# Minibinder variants against aralkylamine N-acetyltransferase

The target is aralkylamine N-acetyltransferase from Culicinae.

Target sequence: MEAASSNGIHFRQAISTDRKALREALAKFFYPEEPLTVGYYQGSDVTDDDMEFSLSLIEEGFVWLGVEEKSGRIVALSGGTFSEPDEAQQLIDFAGRTESKKFADILRLLGSLALEVDVFNRFGVSKVYHLHYLAVDPQLRGRSLGRILMEKQFEYARECGAKVLCADVTGFYSAKLFESLGLQCVKSIDYKKYFDEDGQQMFLAEEPHECIRAMVKILE

Starting binder sequence: SILFGMPPDKLDFYFKRLRRHFKFAKKRGDKDMMQKVLSFLEEAYDENEGNEEARRMILSLIEELLQ

Modelled complex:
């Protein structure tokens, strides 16, 4: 995919040498505002295994970066990859092998939502493009950087033959953005109705973040 | 790399995802993406010096992808 520029920000695919800078950007722009991470009842810090899973998309998927031309700083990021019908079960199985309970609990929520959606049977497809994250430097919000990254993800997914793109959208503001980009919510899980084995609410998200939404777009 | 020092059952999870991504790139004729995956695996092999089981698993995946 070709690079593009917008107002002193150029856009490109991440490569292996971006790993350290991407870790710093995820820690600064994504995780501190991500409702599952922040609202987890046993601690608000991202876990190492969660971060490593996110970074793996450099090699296992497709990560687009917005880079400030003057400084070389990553100011926007989006990552996704393809999934196949066994994805939900793979996430649930992998949750039993993670280092942290927090990441395991997040993966089980994501896997449960994926089982409820059943995107492959719902839309009659054998693969989908799944968006895993989107984040923009708060100081640069309102400049359409999120829209630009999502259009790159849509373009990539189309070029690779995906008919369906999906995302598990954990916050209210991201859901509004994705609706404006043509994604539709097909299932949700209310945070106030998601409990651990002792009946305690697991994700204590602040208003207006009330639910995780499985959102989908038909690509064409 | 994420494959450094990783136990075998976790390697298998990431290997499935890398294999899937590589297969997709190959079907599309996307040689740059195929090389990106192979270079990552070669780097991971080098990083796991002293971990013979991980190295054996990584090399086996490389050989599989090159078929």
């Amino acid at each position: 995919m070709e690079a593009a520029s917008s107002n002193g920000i150029h856009f490109r695919q991440a490569i292996s040498t971006d790993r350290k800078a991407l870790r710093e950007a995820l820690a600064k722009f994504f995780y501190p505002e991500e409702p599952l991470t922040v609202g987890y009842y046993q601690g608000s810090d991202v876990t190492d295994d969660d971060m490593e899973f996110s970074l793996s998309l450099i090699e296992e998927g497709f990560v687009w970066l917005g880079v400030e031309e003057k400084s070389g700083r990553i100011v926007a990021l989006s990552g996704g990859t393809f999934s196949e019908p066994d994805e939900a079960q793979q996430l649930i199985d992998f949750a039993g092998r993670t280092e942290s309970k927090k990441f395991a609990d997040i993966l089980r929520l994501l896997g449960s939502l994926a089982l409820e959606v059943d995107v492959f049977n719902r839309f009659g497809v054998s693969k989908v493009y799944h968006l895993h994250y989107l984040a923009v430097d708060p100081q640069l919000r309102g400049r359409s950087l999120g829209r630009i990254l999502m259009e790159k993800q849509f373009e990539y997914a189309r070029e690779c033959g995906a008919k369906v793109l999906c995302a598990d959208v954990t916050g209210f503001y991201s859901a509004k953005l994705f609706e404006s980009l043509g994604l539709q919510c097909v299932k949700s899980i209310d945070y106030k109705k998601y409990f651990d084995e002792d009946g305690q609410q697991m994700f204590l998200a602040e208003e207006p973040h009330e639910c995780i939404r499985a959102m989908v777009k038909i690509l064409e | 790399s994420i494959l450094f020092g990783m136990p075998p059952d976790k390697l298998d999870f990431y290997f499935k995802r890398l294999r899937r991504h590589f297969k997709f790139a190959k079907k599309r004729g996307d040689k740059d993406m195929m090389q990106k995956v192979l270079s990552f695996l070669e780097e991971a092999y080098d990083e796991n010096e002293g971990n013979e089981e991980a190295r054996r698993m990584i090399l086996s995946l490389i050989e599989e992808l090159l078929q």

Nothing here was measured; all structures and outcomes are computed predictions.

## V37->Y

Does V37->Y tend to improve or spoil binding to the target?

Prediction: It tends to spoil it, so the starting design remains the current lead. V37, in the binder's second helix, only grazes target E59, and with tyrosine there the binder cannot be placed reliably. The ring may be too bulky for the space valine fills.

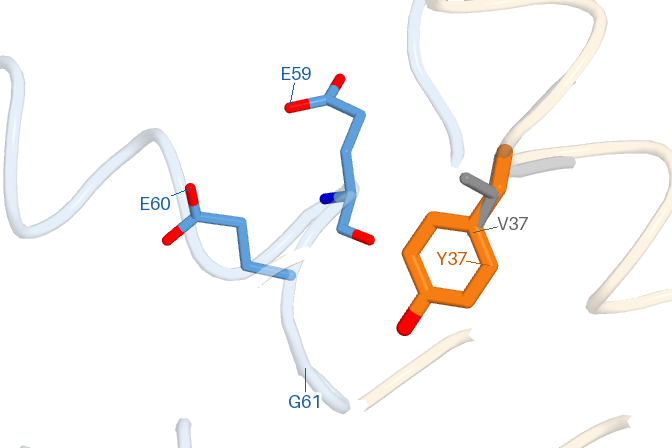
V37->Y overlaid on the earlier pose, with the old side chain gray, the new one orange, and target E59, E60 and G61 blue. Each close-up shows one of several predicted models, with close polar atoms joined by dashes; some don't hold up in repeat predictions, and the text doesn't count them.

## F13->V

How would F13->V change the interaction with the target?

Prediction: It would weaken it. F13, in the binder's first helix, rests against target F53, Q90 and F94, whereas the valine variant finds no convincing binding position. Valine is hydrophobic too, but probably too short to cover this largely aromatic patch. F13 stays.

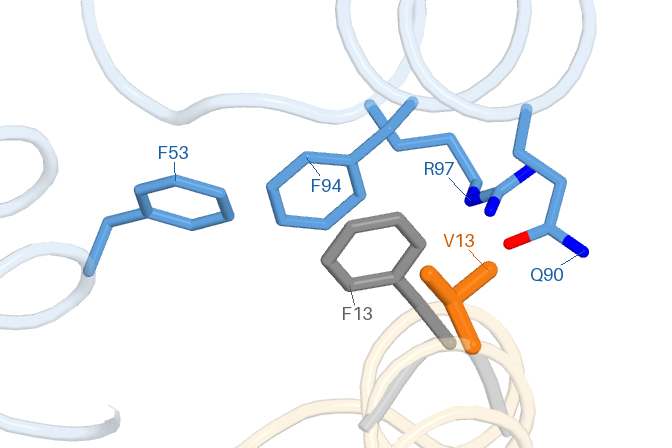
F13->V overlaid on the earlier pose, beside target F53, Q90, F94 and R97.

## R17->K

Would the R17->K variant be preferred over the current lead for engaging the target?

Prediction: No, the current lead is expected to bind better. R17, in the binder's first helix, lies against target F53 and E60 and forms salt bridges with target E60 and E87. With lysine, the complex is uncertain. The charge is unchanged, which suggests that spanning these carboxylates takes arginine's reach and broad guanidinium group. R17 is kept.

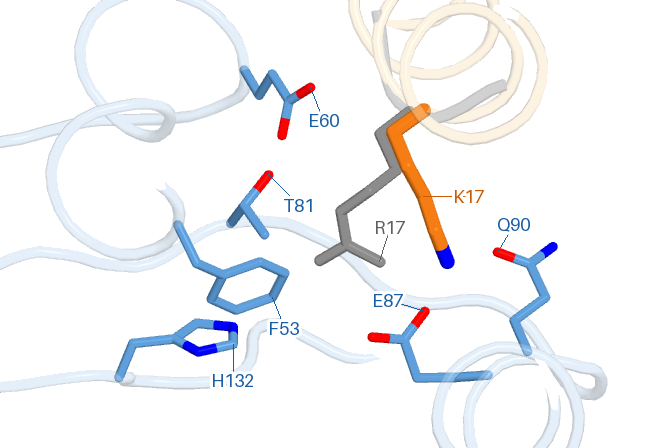
R17->K overlaid on the earlier pose, among target residues including F53, E60 and E87.

## R28->S

How does the R28->S variant stack up against the current lead on binding?

Prediction: Behind it. R28, late in the binder's first helix, hydrogen bonds to the backbone of target E159 and leans on target E159 and C160. The serine variant has no dependable placement and is dropped. Such a short side chain probably cannot reach that surface.

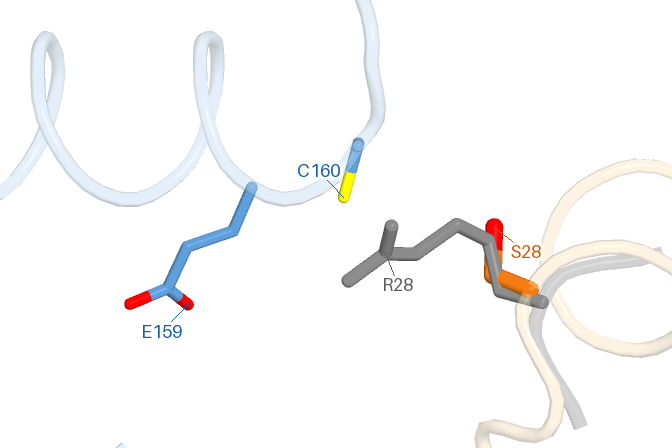
R28->S overlaid on the earlier pose, near target E159 and C160.

## I2->F

Does the I2->F variant enhance binding to the target?

Prediction: Yes, it enhances modelled binding. In the binder's N-terminal loop, I2 touches target E52 and S56. Phenylalanine keeps the S56 contact and trades E52 for target R19, while binder K23 gains a salt bridge with target E84. Aromatic rings pair well with arginine side chains, which may account for part of the gain. This variant becomes the current lead.

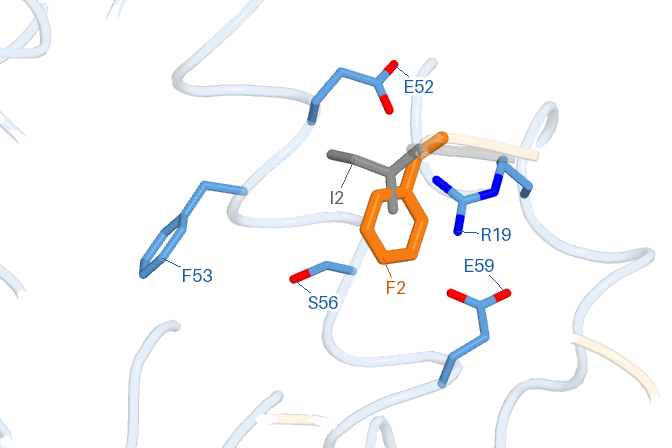
I2->F with target R19, E52, F53, S56 and E59.

## K10->E

Is K10->E likely to improve binding or spoil it?

Prediction: It is likely to spoil it badly. K10, in the binder's first helix, lies against target F94 in the current lead, and pairs with target E99 in the starting design. Glutamate leaves the binder without a reliable position, perhaps because it brings negative charge to an already acidic surface. K10 stays.

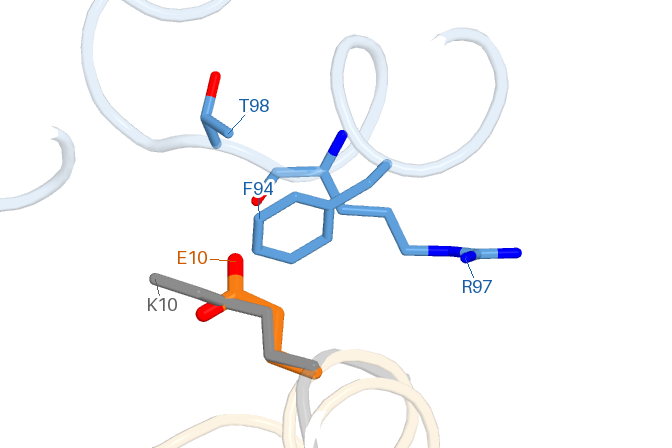
K10->E overlaid on the earlier pose, beside target F94, R97 and T98.

## M33->V

What would M33->V do to the interaction with the target?

Prediction: It would weaken it greatly. M33, in the binder's second helix, only brushes target Q13 and F62, yet the valine variant yields no trustworthy complex. Such light contacts do not explain so large a loss, though a β-branched residue may suit the helix less well. M33 is retained.

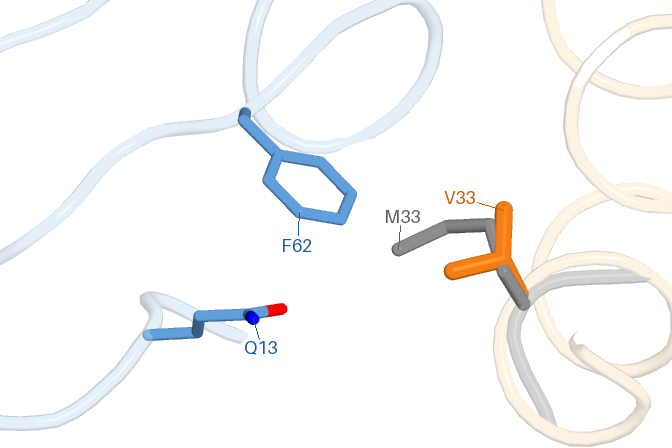
M33->V overlaid on the earlier pose, near target Q13 and F62.

## K36->V

Would the K36->V variant be a better choice than the current lead for engaging the target?

Prediction: No, the current lead is expected to bind far better. From the binder's second helix, K36 hydrogen bonds to the backbone of target A14 and I58 and rests against I58. With valine, the binding position is unresolved. Losing the long side chain and its hydrogen-bonding amine is a plausible cause. The mutation is set aside.

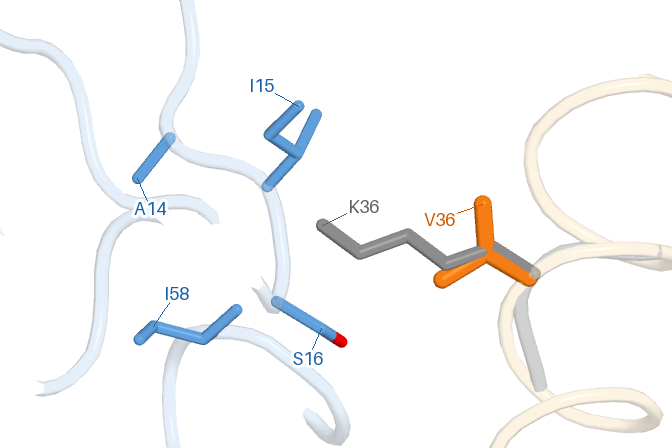
K36->V overlaid on the earlier pose, beside target A14, I15, S16 and I58.

## F40->E

Where does the F40->E variant stand against the current lead on binding?

Prediction: Far behind it. F40, in the binder's second helix, lies against target E59, and the glutamate variant cannot be placed with confidence. A ring can cover the nonpolar stem of E59, whereas another carboxylate would probably repel its tip. F40 stays.

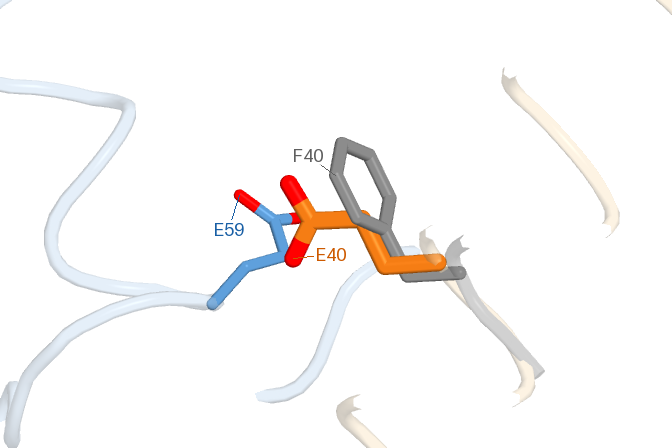
F40->E overlaid on the earlier pose, next to target E59.

## R20->M

Does the R20->M variant strengthen binding to the target?

Prediction: No, it sharply reduces modelled binding. R20, in the binder's first helix, forms salt bridges with target E60 and E87, hydrogen bonds to the backbone of target F82, and lies along target F82, S83 and E84. No clear binding mode emerges with methionine, which is long but uncharged and presumably cannot replace the polar contacts. The current lead stands.

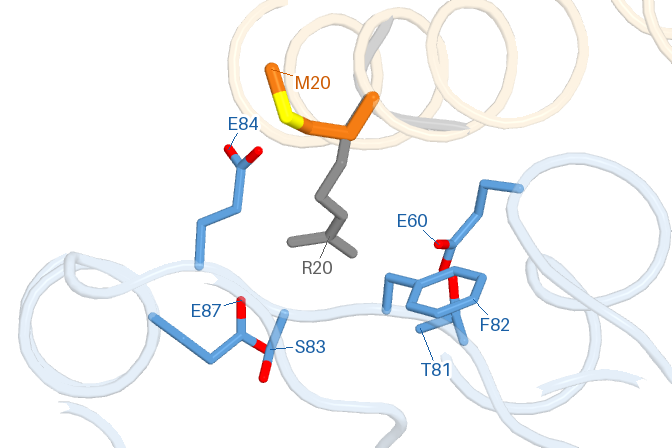
R20->M overlaid on the earlier pose, among target residues including E60, F82, E84 and E87.

## R20->K

Could you tell me whether R20->K tends to help or harm binding?

Prediction: It tends to harm it severely. Lysine preserves the charge that binder R20 offers target E60 and E87, yet this complex is also uncertain. Taken with the methionine variant, this suggests that neither length nor charge is enough. The guanidinium group may be needed to engage the carboxylates and the target F82 backbone together. R20 is kept.

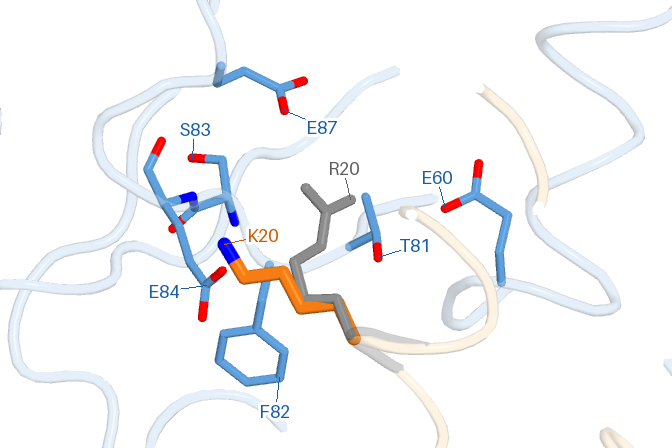
R20->K overlaid on the earlier pose, with target E60, T81, F82, S83, E84 and E87.

## L18->M

How would L18->M alter the interaction with the target?

Prediction: It would make it much weaker. L18, in the binder's first helix, sits against target E59 and E60, while the methionine variant has no well-defined placement. Leucine's branched shape may fit better than a flexible chain, but the contacts do not explain the size of the loss. L18 stays.

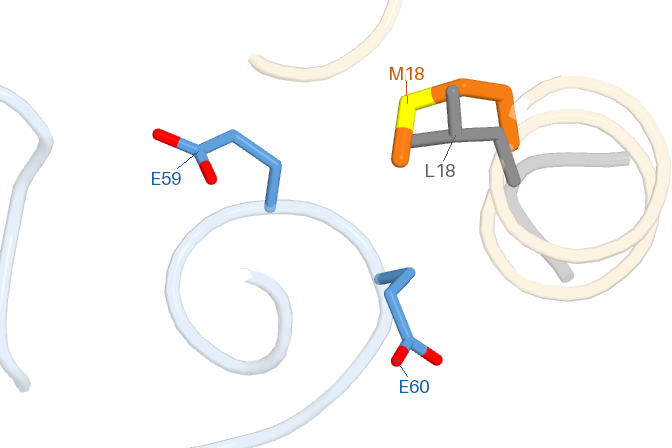
L18->M overlaid on the earlier pose, beside target E59 and E60.

## K36->S

Would the K36->S variant be favored over the current lead for binding the target?

Prediction: No, the current lead is computed to bind far better. Serine gives no reliable complex. It can form hydrogen bonds, but is probably too short to reach the backbone of target A14 and I58 as binder K36 does. Lost reach would fit the valine result too. K36 is retained.

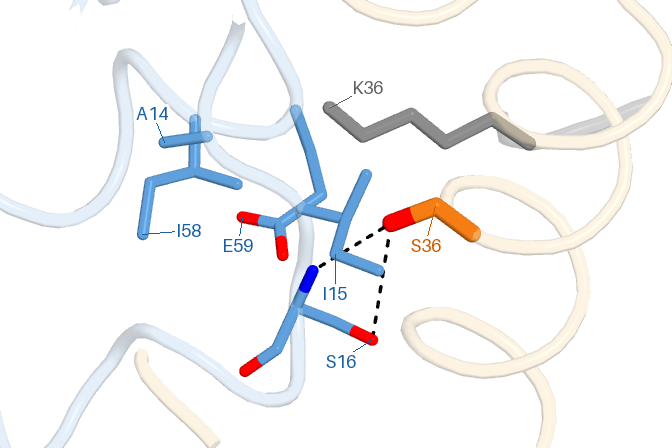
K36->S with target A14, I15, S16, I58 and E59.

## F15->L

How does the F15->L variant compare with the current lead on binding?

Prediction: Far ahead of it. Neither phenylalanine nor leucine makes a lasting target contact from this position in the binder's first helix. Elsewhere, binder K10 gains a salt bridge with target E52 and packing against target E99. Meanwhile, binder F13 loses touch with target Q90, binder K23 loses its salt bridge with target E84, and binder K36 loses its hydrogen bond to the target A14 backbone.

These mixed changes do not clearly explain the large gain. Leucine may act indirectly, by changing how the binder's helices settle together. F15->L joins I2->F in the current lead.

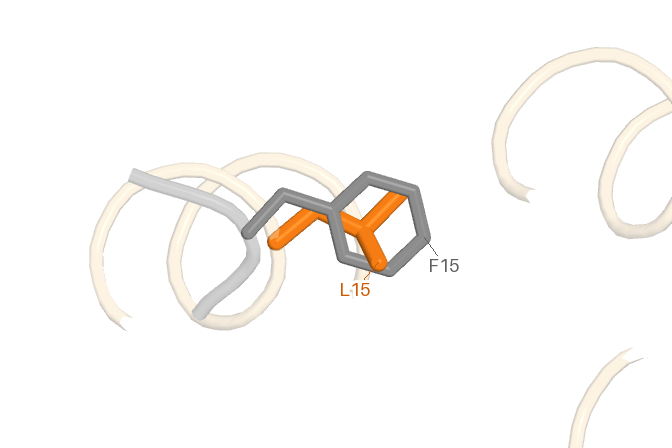
F15->L, with no target residue close enough to be drawn.

## K27->E

Does the K27->E variant enhance the binder's hold on the target?

Prediction: Yes, it enhances modelled binding. K27, in the binder's first helix, has no consistent partner on the target, whereas glutamate forms a salt bridge with target K127. Replacing a like charge with an opposite one probably helps. Binder R20 also gains contact with target S83, binder M33 settles against target F62, and binder K23 regains its salt bridge with target E84. The mutation is carried forward.

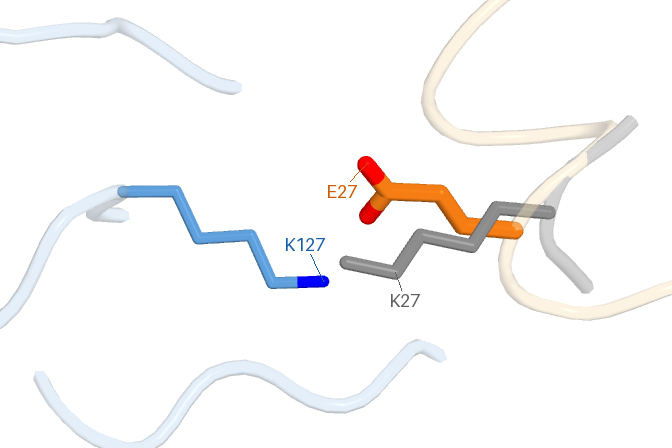
K27->E with target K127.

## R28->V

Would you expect the R28->V mutation to improve or spoil binding to the target?

Prediction: It is expected to spoil it. In the current lead, R28, late in the binder's first helix, rests against target C160. Valine does the same, so the contacts do not explain the drop. Since serine also fares worse here, arginine's length, charge or greater preference for helices may matter. R28 stays.

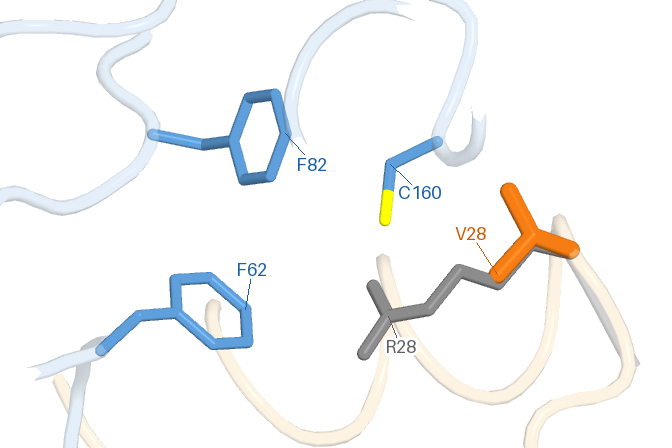
R28->V with target F62, F82 and C160.

## The resulting design

The best design overall is I2->F/F15->L/K27->E. It has a confidently modelled interface and is predicted to bind far better than the starting design.

Final binder sequence: SFLFGMPPDKLDFYLKRLRRHFKFAKERGDKDMMQKVLSFLEEAYDENEGNEEARRMILSLIEELLQ

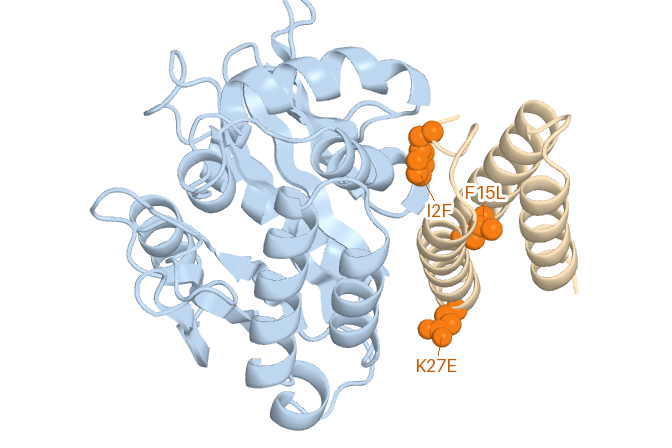
The whole final complex, with the target pale blue, the binder pale orange, and the side chains of I2->F/F15->L/K27->E as orange spheres.

## What does this target want from a binder?

The predictions favor an interface carried mainly by the binder's first helix. At its center, R17 and R20 pair with target E60 and E87, and lysine is a poor substitute at either position. Binder K10 and K23 meet further acidic residues, while position 27 does better as glutamate, facing target K127.

Around these charges, the predictions favor large packing side chains on the binder: F2 against target R19 and S56, F13 against target F53 and F94, and L18 and F40 against target E59. Binder Y14, H21 and F24 also line the interface, though no variant tests them. Away from direct contact, leucine is strongly preferred to phenylalanine at binder position 15.

The changes to avoid, by these predictions, are shorter side chains at binder F13, R28, M33 and K36, glutamate at positions 10 and 40, methionine at positions 18 and 20, and tyrosine at position 37.